The starting design was a nanobody (VHH) set against 6,7-dimethyl-8-ribityllumazine synthase, a riboflavin biosynthesis enzyme, from Protochlamydia amoebophila. All complexes were modeled, and the binding outcomes are predictions drawn from them, not measurements.

Target sequence: MKEYKGKLNISKARIGIVISRFNETITKNLLEGSLDELERYGISTQNLPVAWVPGAFEIPLIAKQMALSGEFDAIICLGAIIRGTTPHFDYVASQSAAGILNVSLEINLPVVFGILTTDTVEQAMERSGVKMGNKGREAVQTAIEMIDLTDQLSLLRNHPHSSTANNTSVCK

Starting binder: QLQLVESGGGLVQAGGSMRLSCAASGSISNYIMGWHRQAPGKQRELVAAIIRSNTRYDDSVKGRFTISRDNTKNTVYLQMNSLKVEDTAVYYCARSSRTPYFLDYWGQGTQVTVSS

The predicted pose of the binder on its target:
Amino acid sequence: MKEYKGKLNISKARIGIVISRFNETITKNLLEGSLDELERYGISTQNLPVAWVPGAFEIPLIAKQMALSGEFDAIICLGAIIRGTTPHFDYVASQSAAGILNVSLEINLPVVFGILTTDTVEQAMERSGVKMGNKGREAVQTAIEMIDLTDQLSLLRNHPHSSTANNTSVCK
Amino acid sequence: QLQLVESGGGLVQAGGSMRLSCAASGSISNYIMGWHRQAPGKQRELVAAIIRSNTRYDDSVKGRFTISRDNTKNTVYLQMNSLKVEDTAVYYCARSSRTPYFLDYWGQGTQVTVSS
């Protein structure tokens, strides 16, 4: 049996963050947790790209643009979607999650779902640094593990694009 | 556009050693850097690859070849020890994204000839 497990020892990963302003008190707590955890892994946050979007529905588009830049090893998506009295919650939660998954699968890049989807504000507060941990910190741990796991698996490509790779130093 | 320039190839006796270098015109620190080789009449094959702290070697070179990198010089190396005649090939340096969505970059290659 050959097992592949991501190590939590990467200190030079390029991380981008997409974060929703909706429920900003909560999402700022998520961001703070993410930034602190990145520093604990030795990843500087001084120039770390953070893109603010109005709501969680806008996250997948910006995550895709960041992923397509080729400048990141993982993207962390932060947000808080709290159930209200209309079906709006269900649409935003399901489509945000689906969009994030689709970006990750299309680009073949870790795009981490660090979005709280809860029935109450209290539940969201509890998971953003109040007694029940911080989803933003957990999202960094997931990103680091997935980067190393995908690094290991990327080396299994027998010959990356050998049949199509013919480019040289010539710029067009 | 990224440029990769291999150097260090040449003629060597079987059992000898040789170090190849690949200088990149841009950053390599978060990319898969690899050495591939193509012997006459054969397809190009992976020899060794490295991404951050992870490496992979073809079974035919394990224990004899070592890939390494110097991110501050944007240079990747292949140390080849205990060379065999079957190691004779053109050796190519490549930079690959971790995702196949983006194109790979290849050098022009350097000839390694192992004489018996």

Residues are numbered sequentially along each chain, not by an antibody scheme. The binder's CDR2 lay along the target helix carrying D148, D151 and L155. Binder I51 packed against D151 and L155, R52 formed salt bridges with D73 and D151, N54 hydrogen-bonded to K7 and D148, and R56 held the backbone of L155 and L156. In CDR1, N30 rested on target R14. In CDR3, R98 also reached target D73 and D151, while residues 99 to 102 covered target L68, G70, I107 and N108.

## Trial 1: R98E

R98E in the binder was predicted to strengthen binding slightly. The arginine had made salt bridges with target D73 and D151 and hydrogen bonds to T150 and nearby backbone. The glutamate only grazed target S154. The binder shifted, with T99 losing target I107 and N108, and P100 moving from N108 to L155. These contacts, mostly losses, did not explain the small gain. R98E was carried forward into the parent sequence, the best design so far.

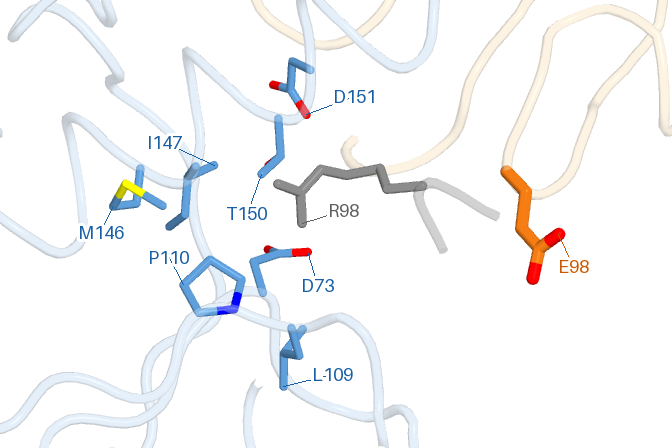
R98E near target D73, T150 and D151, with the old side chain gray, the new one orange and target residues blue. Throughout, dashed lines are the polar contacts of just the one model drawn; the discussion ignores those that don't recur across predictions.

## Trial 2: I51Y

We tried I51Y; binding to the target dropped sharply, per the model. The isoleucine had fitted against target D151 and L155, and with tyrosine the binder could not be placed reliably. The larger ring probably had no room against the helix. The edit was dropped.

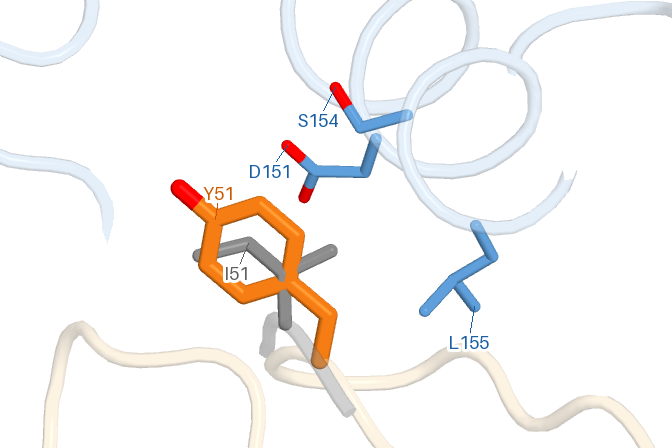
I51Y beside target D151, S154 and L155.

## Trial 3: S53E and F102P

For the variant with S53E and F102P, expected binding was weaker than the parent sequence's. Binder S53 had hydrogen-bonded to target D148, whereas the glutamate only brushed N9 and I10. Position 102 traded a faint contact with target A165 for one with H159, and the pose moved. An acid near D148 may have been repelled, or proline may have constrained CDR3, but the effects could not be separated. Neither edit was kept.

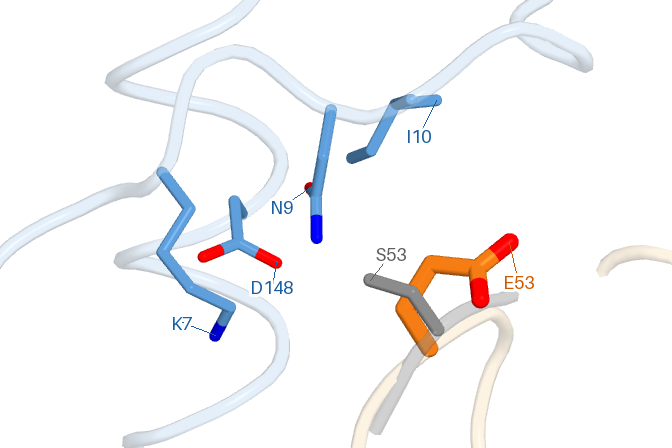
S53E with target K7, N9, I10 and D148.

## Trial 4: T55E and F102I

T55E and F102I together weakened predicted binding. Binder position 55 skimmed target L155 both before and after. I102 made more contact than the phenylalanine had, packing on target V170 and bonding through its backbone to N158. The binder shifted and gained contacts elsewhere, though P100 left target L155. The contacts gave no clear reason for the decline, and the parent sequence stayed.

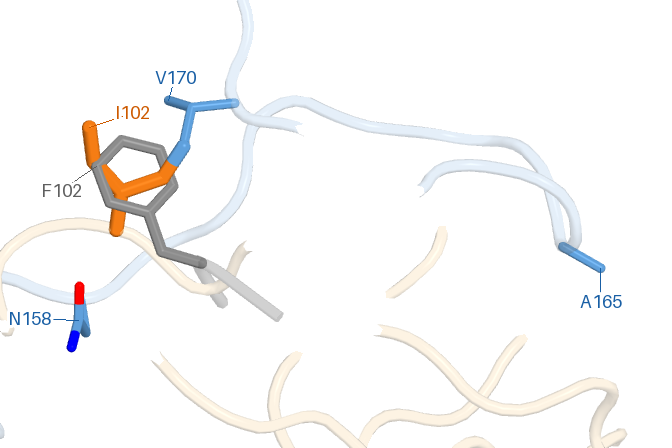
F102I among target N158, A165 and V170.

## Trial 5: N54H

We tried N54H; modeled binding fell. The asparagine had hydrogen-bonded to both target K7 and D148, as an amide can by accepting and donating at once. Histidine kept the D148 bond and packed on Q152 but lost K7. In the shifted pose, binder R56 also lost its bond to the backbone of target L155. Those losses may have mattered in this background, and the edit was set aside.

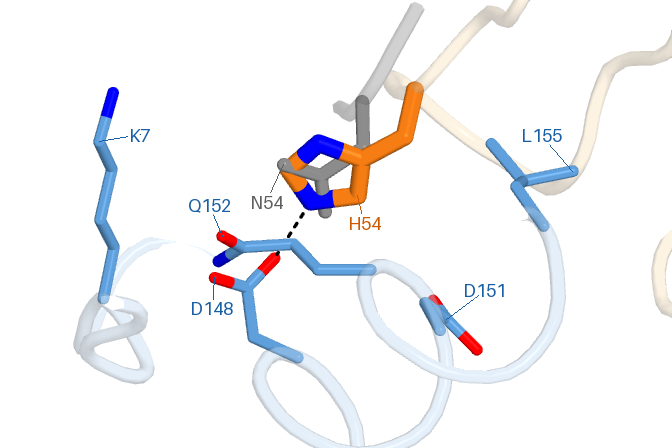
N54H near target K7, D148 and Q152.

## Trial 6: Y101G

For the Y101G variant, binding was expected to be weaker than the parent sequence's. In the parent, the tyrosine lay against target R157, N158 and P160. Glycine, with no side chain to pack, made only glancing contact with C171. The binder moved, and its N30 came off target R14. Lost packing or a looser loop could have been responsible here. Y101 was retained.

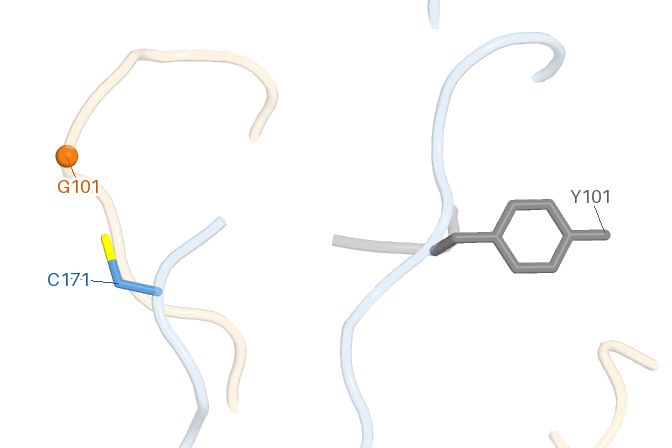
Y101G near target C171, with the old binder laid onto the new pose.

## Trial 7: N30D and Y101T

N30D and Y101T in the binder were predicted to weaken binding. D30 added a salt bridge to target R14, but also brought negative charge close to target D73. T101 replaced the tyrosine's contacts with hydrogen bonds to target H159 and H161 and packing on H161. Repulsion or the missing ring may have outweighed the new bonds, though neither edit was tested alone. Both were dropped.

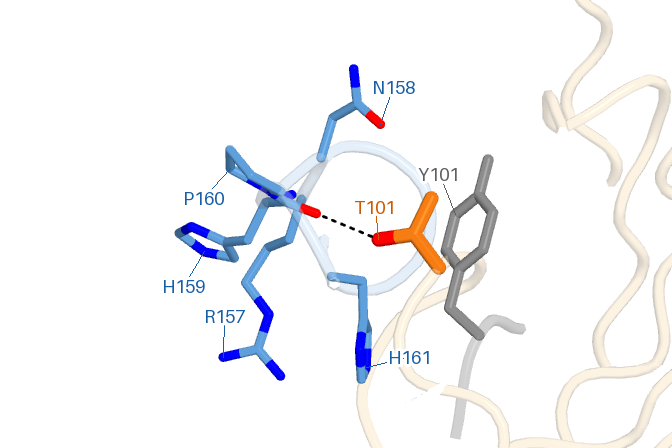
Y101T alongside target residues R157 to H161.

## Trial 8: N54H and Y101G

We tried N54H with Y101G; binding held about steady, per the model. H54 again bonded to target D148 without reaching K7, and G101 had no lasting target contact. Each edit had been unfavorable alone, so their costs did not add. The shifted pose may have compensated, since binder framework residues Q43 and R44 gained hydrogen bonds to target S163 and N167. The parent sequence was unchanged.

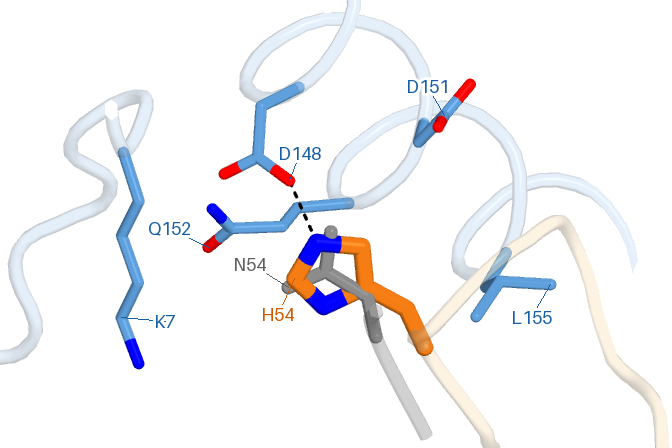
N54H with target K7, D148, D151, Q152 and L155.

## Trial 9: S96R and P100R

For the variant with S96R and P100R, expected binding was stronger than the parent sequence's. Binder S96 had made no consistent contact. The longer arginine hydrogen-bonded to the backbone of target S154 and R157 and packed on P160, despite the nearby positive charge of R157. R100 gave up proline's packing on target L155 and scarcely reached E106. As the pose shifted, binder E98 engaged target N108 and S154.

Arginine is well suited to donating bonds to exposed carbonyls at a helix end, which may have helped, but the gain belonged to the pair. Both edits joined R98E in the parent sequence.

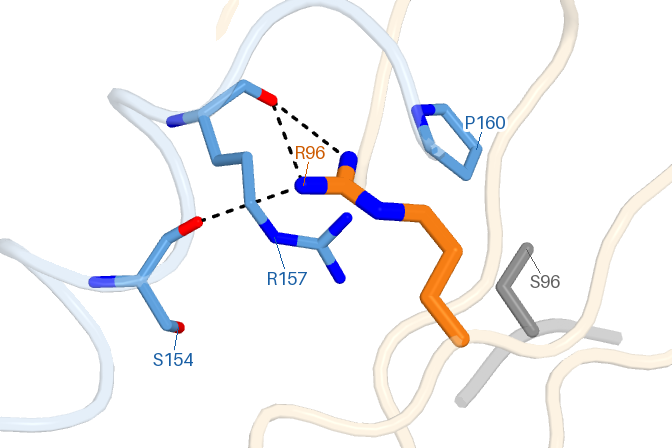
S96R beside target S154, R157 and P160.

## Trial 10: N30V

N30V in the binder left predicted binding about as it was. Valine kept the packing on target R14 and added K12. Elsewhere, the binder's N-terminus gained bonds to target T168 and S169, while binder R56 and R96 lost bonds to N158 and R157, respectively. Gains and losses may have canceled. The edit was not adopted.

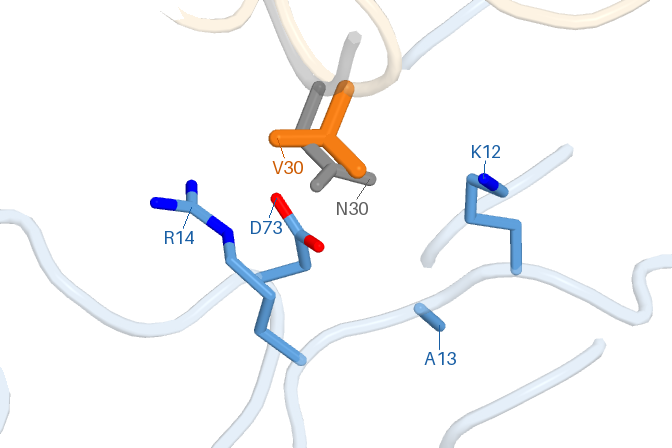
N30V among target K12, A13, R14 and D73.

## Trial 11: Y105I

We tried Y105I; binding dropped in the model. The tyrosine had packed on target C171, which the shorter isoleucine hardly reached. The pose shifted, separating binder E98 from target S154 and R157, and T99 from I107. The ring may therefore have helped position CDR3. Y105 stayed.

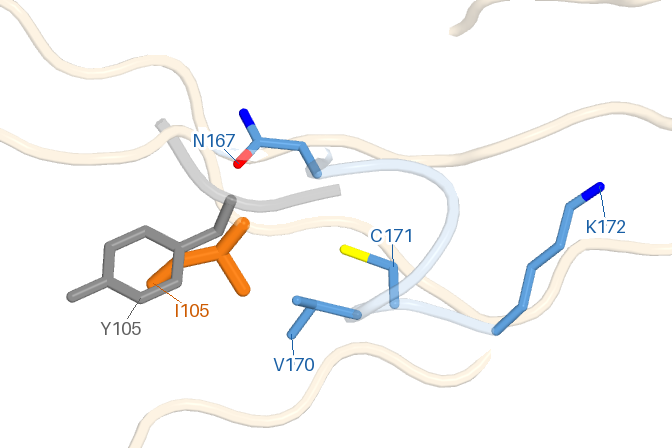
Y105I near target N167, V170, C171 and K172.

## Trial 12: R56Y and R96W

For the variant with R56Y and R96W, predicted binding was far weaker than the parent sequence's. Both arginines had hydrogen-bonded to target backbone, R56 at L155 and L156, and R96 at S154 and R157. With the aromatics, no dependable pose emerged. Rigid rings probably could not reproduce those bonds, although either edit might have caused most of the loss. Neither was kept.

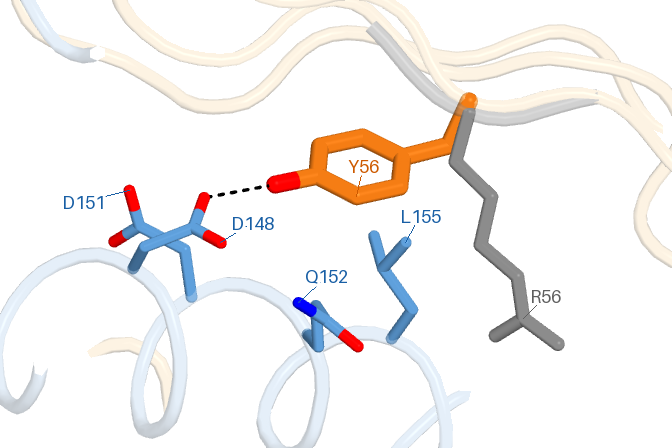
R56Y near target D148, D151, Q152 and L155, with the old binder laid onto the new pose.

## Trial 13: E98K

E98K in the binder strengthened predicted binding. In this parent, the glutamate had a salt bridge with target R157 and contacts with N108 and S154. Lysine formed a salt bridge with D151 instead, packed along T150, D151 and S154, and hydrogen-bonded to I147, T150 and R157.

Charge alone was an incomplete explanation, since glutamate had narrowly beaten arginine here. The slimmer lysine may have fitted better, or R96 and R100 may have changed what the position preferred. E98K was carried forward.

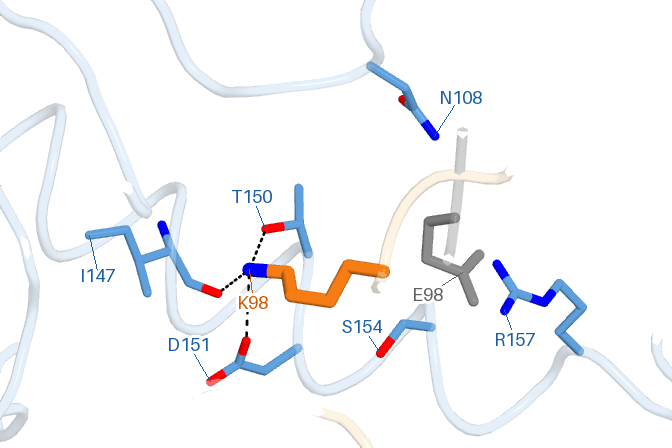
E98K among target I147, T150, D151, S154 and R157.

## Trial 14: R52N

We tried R52N; computed binding fell steeply. The arginine had packed on target I10 and formed salt bridges with D73 and D151. The short, neutral asparagine managed only a hydrogen bond to D151. The binder shifted, and its R56 lost the backbone of target L155 and L156, suggesting that R52 helped anchor CDR2. The edit was discarded.

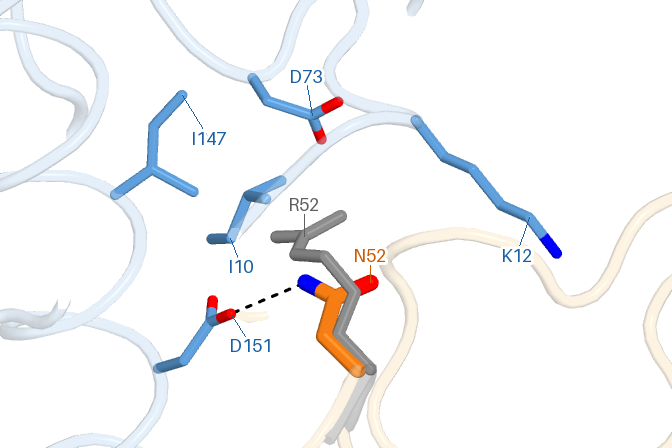
R52N near target I10, D73 and D151.

## The resulting design

The best design came from trial 13. It differed from the start by S96R, R98K and P100R, had a confidently modeled interface, and was predicted to bind far more strongly.

Final binder: QLQLVESGGGLVQAGGSMRLSCAASGSISNYIMGWHRQAPGKQRELVAAIIRSNTRYDDSVKGRFTISRDNTKNTVYLQMNSLKVEDTAVYYCARRSKTRYFLDYWGQGTQVTVSS

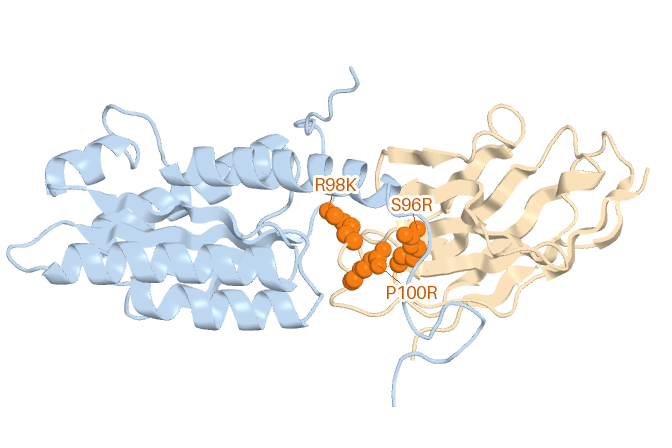
The final complex, with the target pale blue, the binder pale orange and side chains that differ from the start as orange spheres.

## What the target wanted

The predictions favored long, positive side chains around the target helix from I147 to L156. Binder R52 paired with target D73 and D151, K98 paired with D151, and R56 and R96 bonded to backbone at the helix end. Evidence for R56, R96 and R100 came only from paired edits.

They also favored a compact hydrophobic residue at binder position 51, asparagine at 54, and tyrosines at 101 and 105, although changing 54 and 101 together was tolerated. Position 30 accepted valine. The main things to avoid were a bulky ring at 51, a short neutral residue at 52, and aromatics at both 56 and 96. Acids at 30, 53 and 55 appeared only in unfavorable pairs, so the case against them was less certain.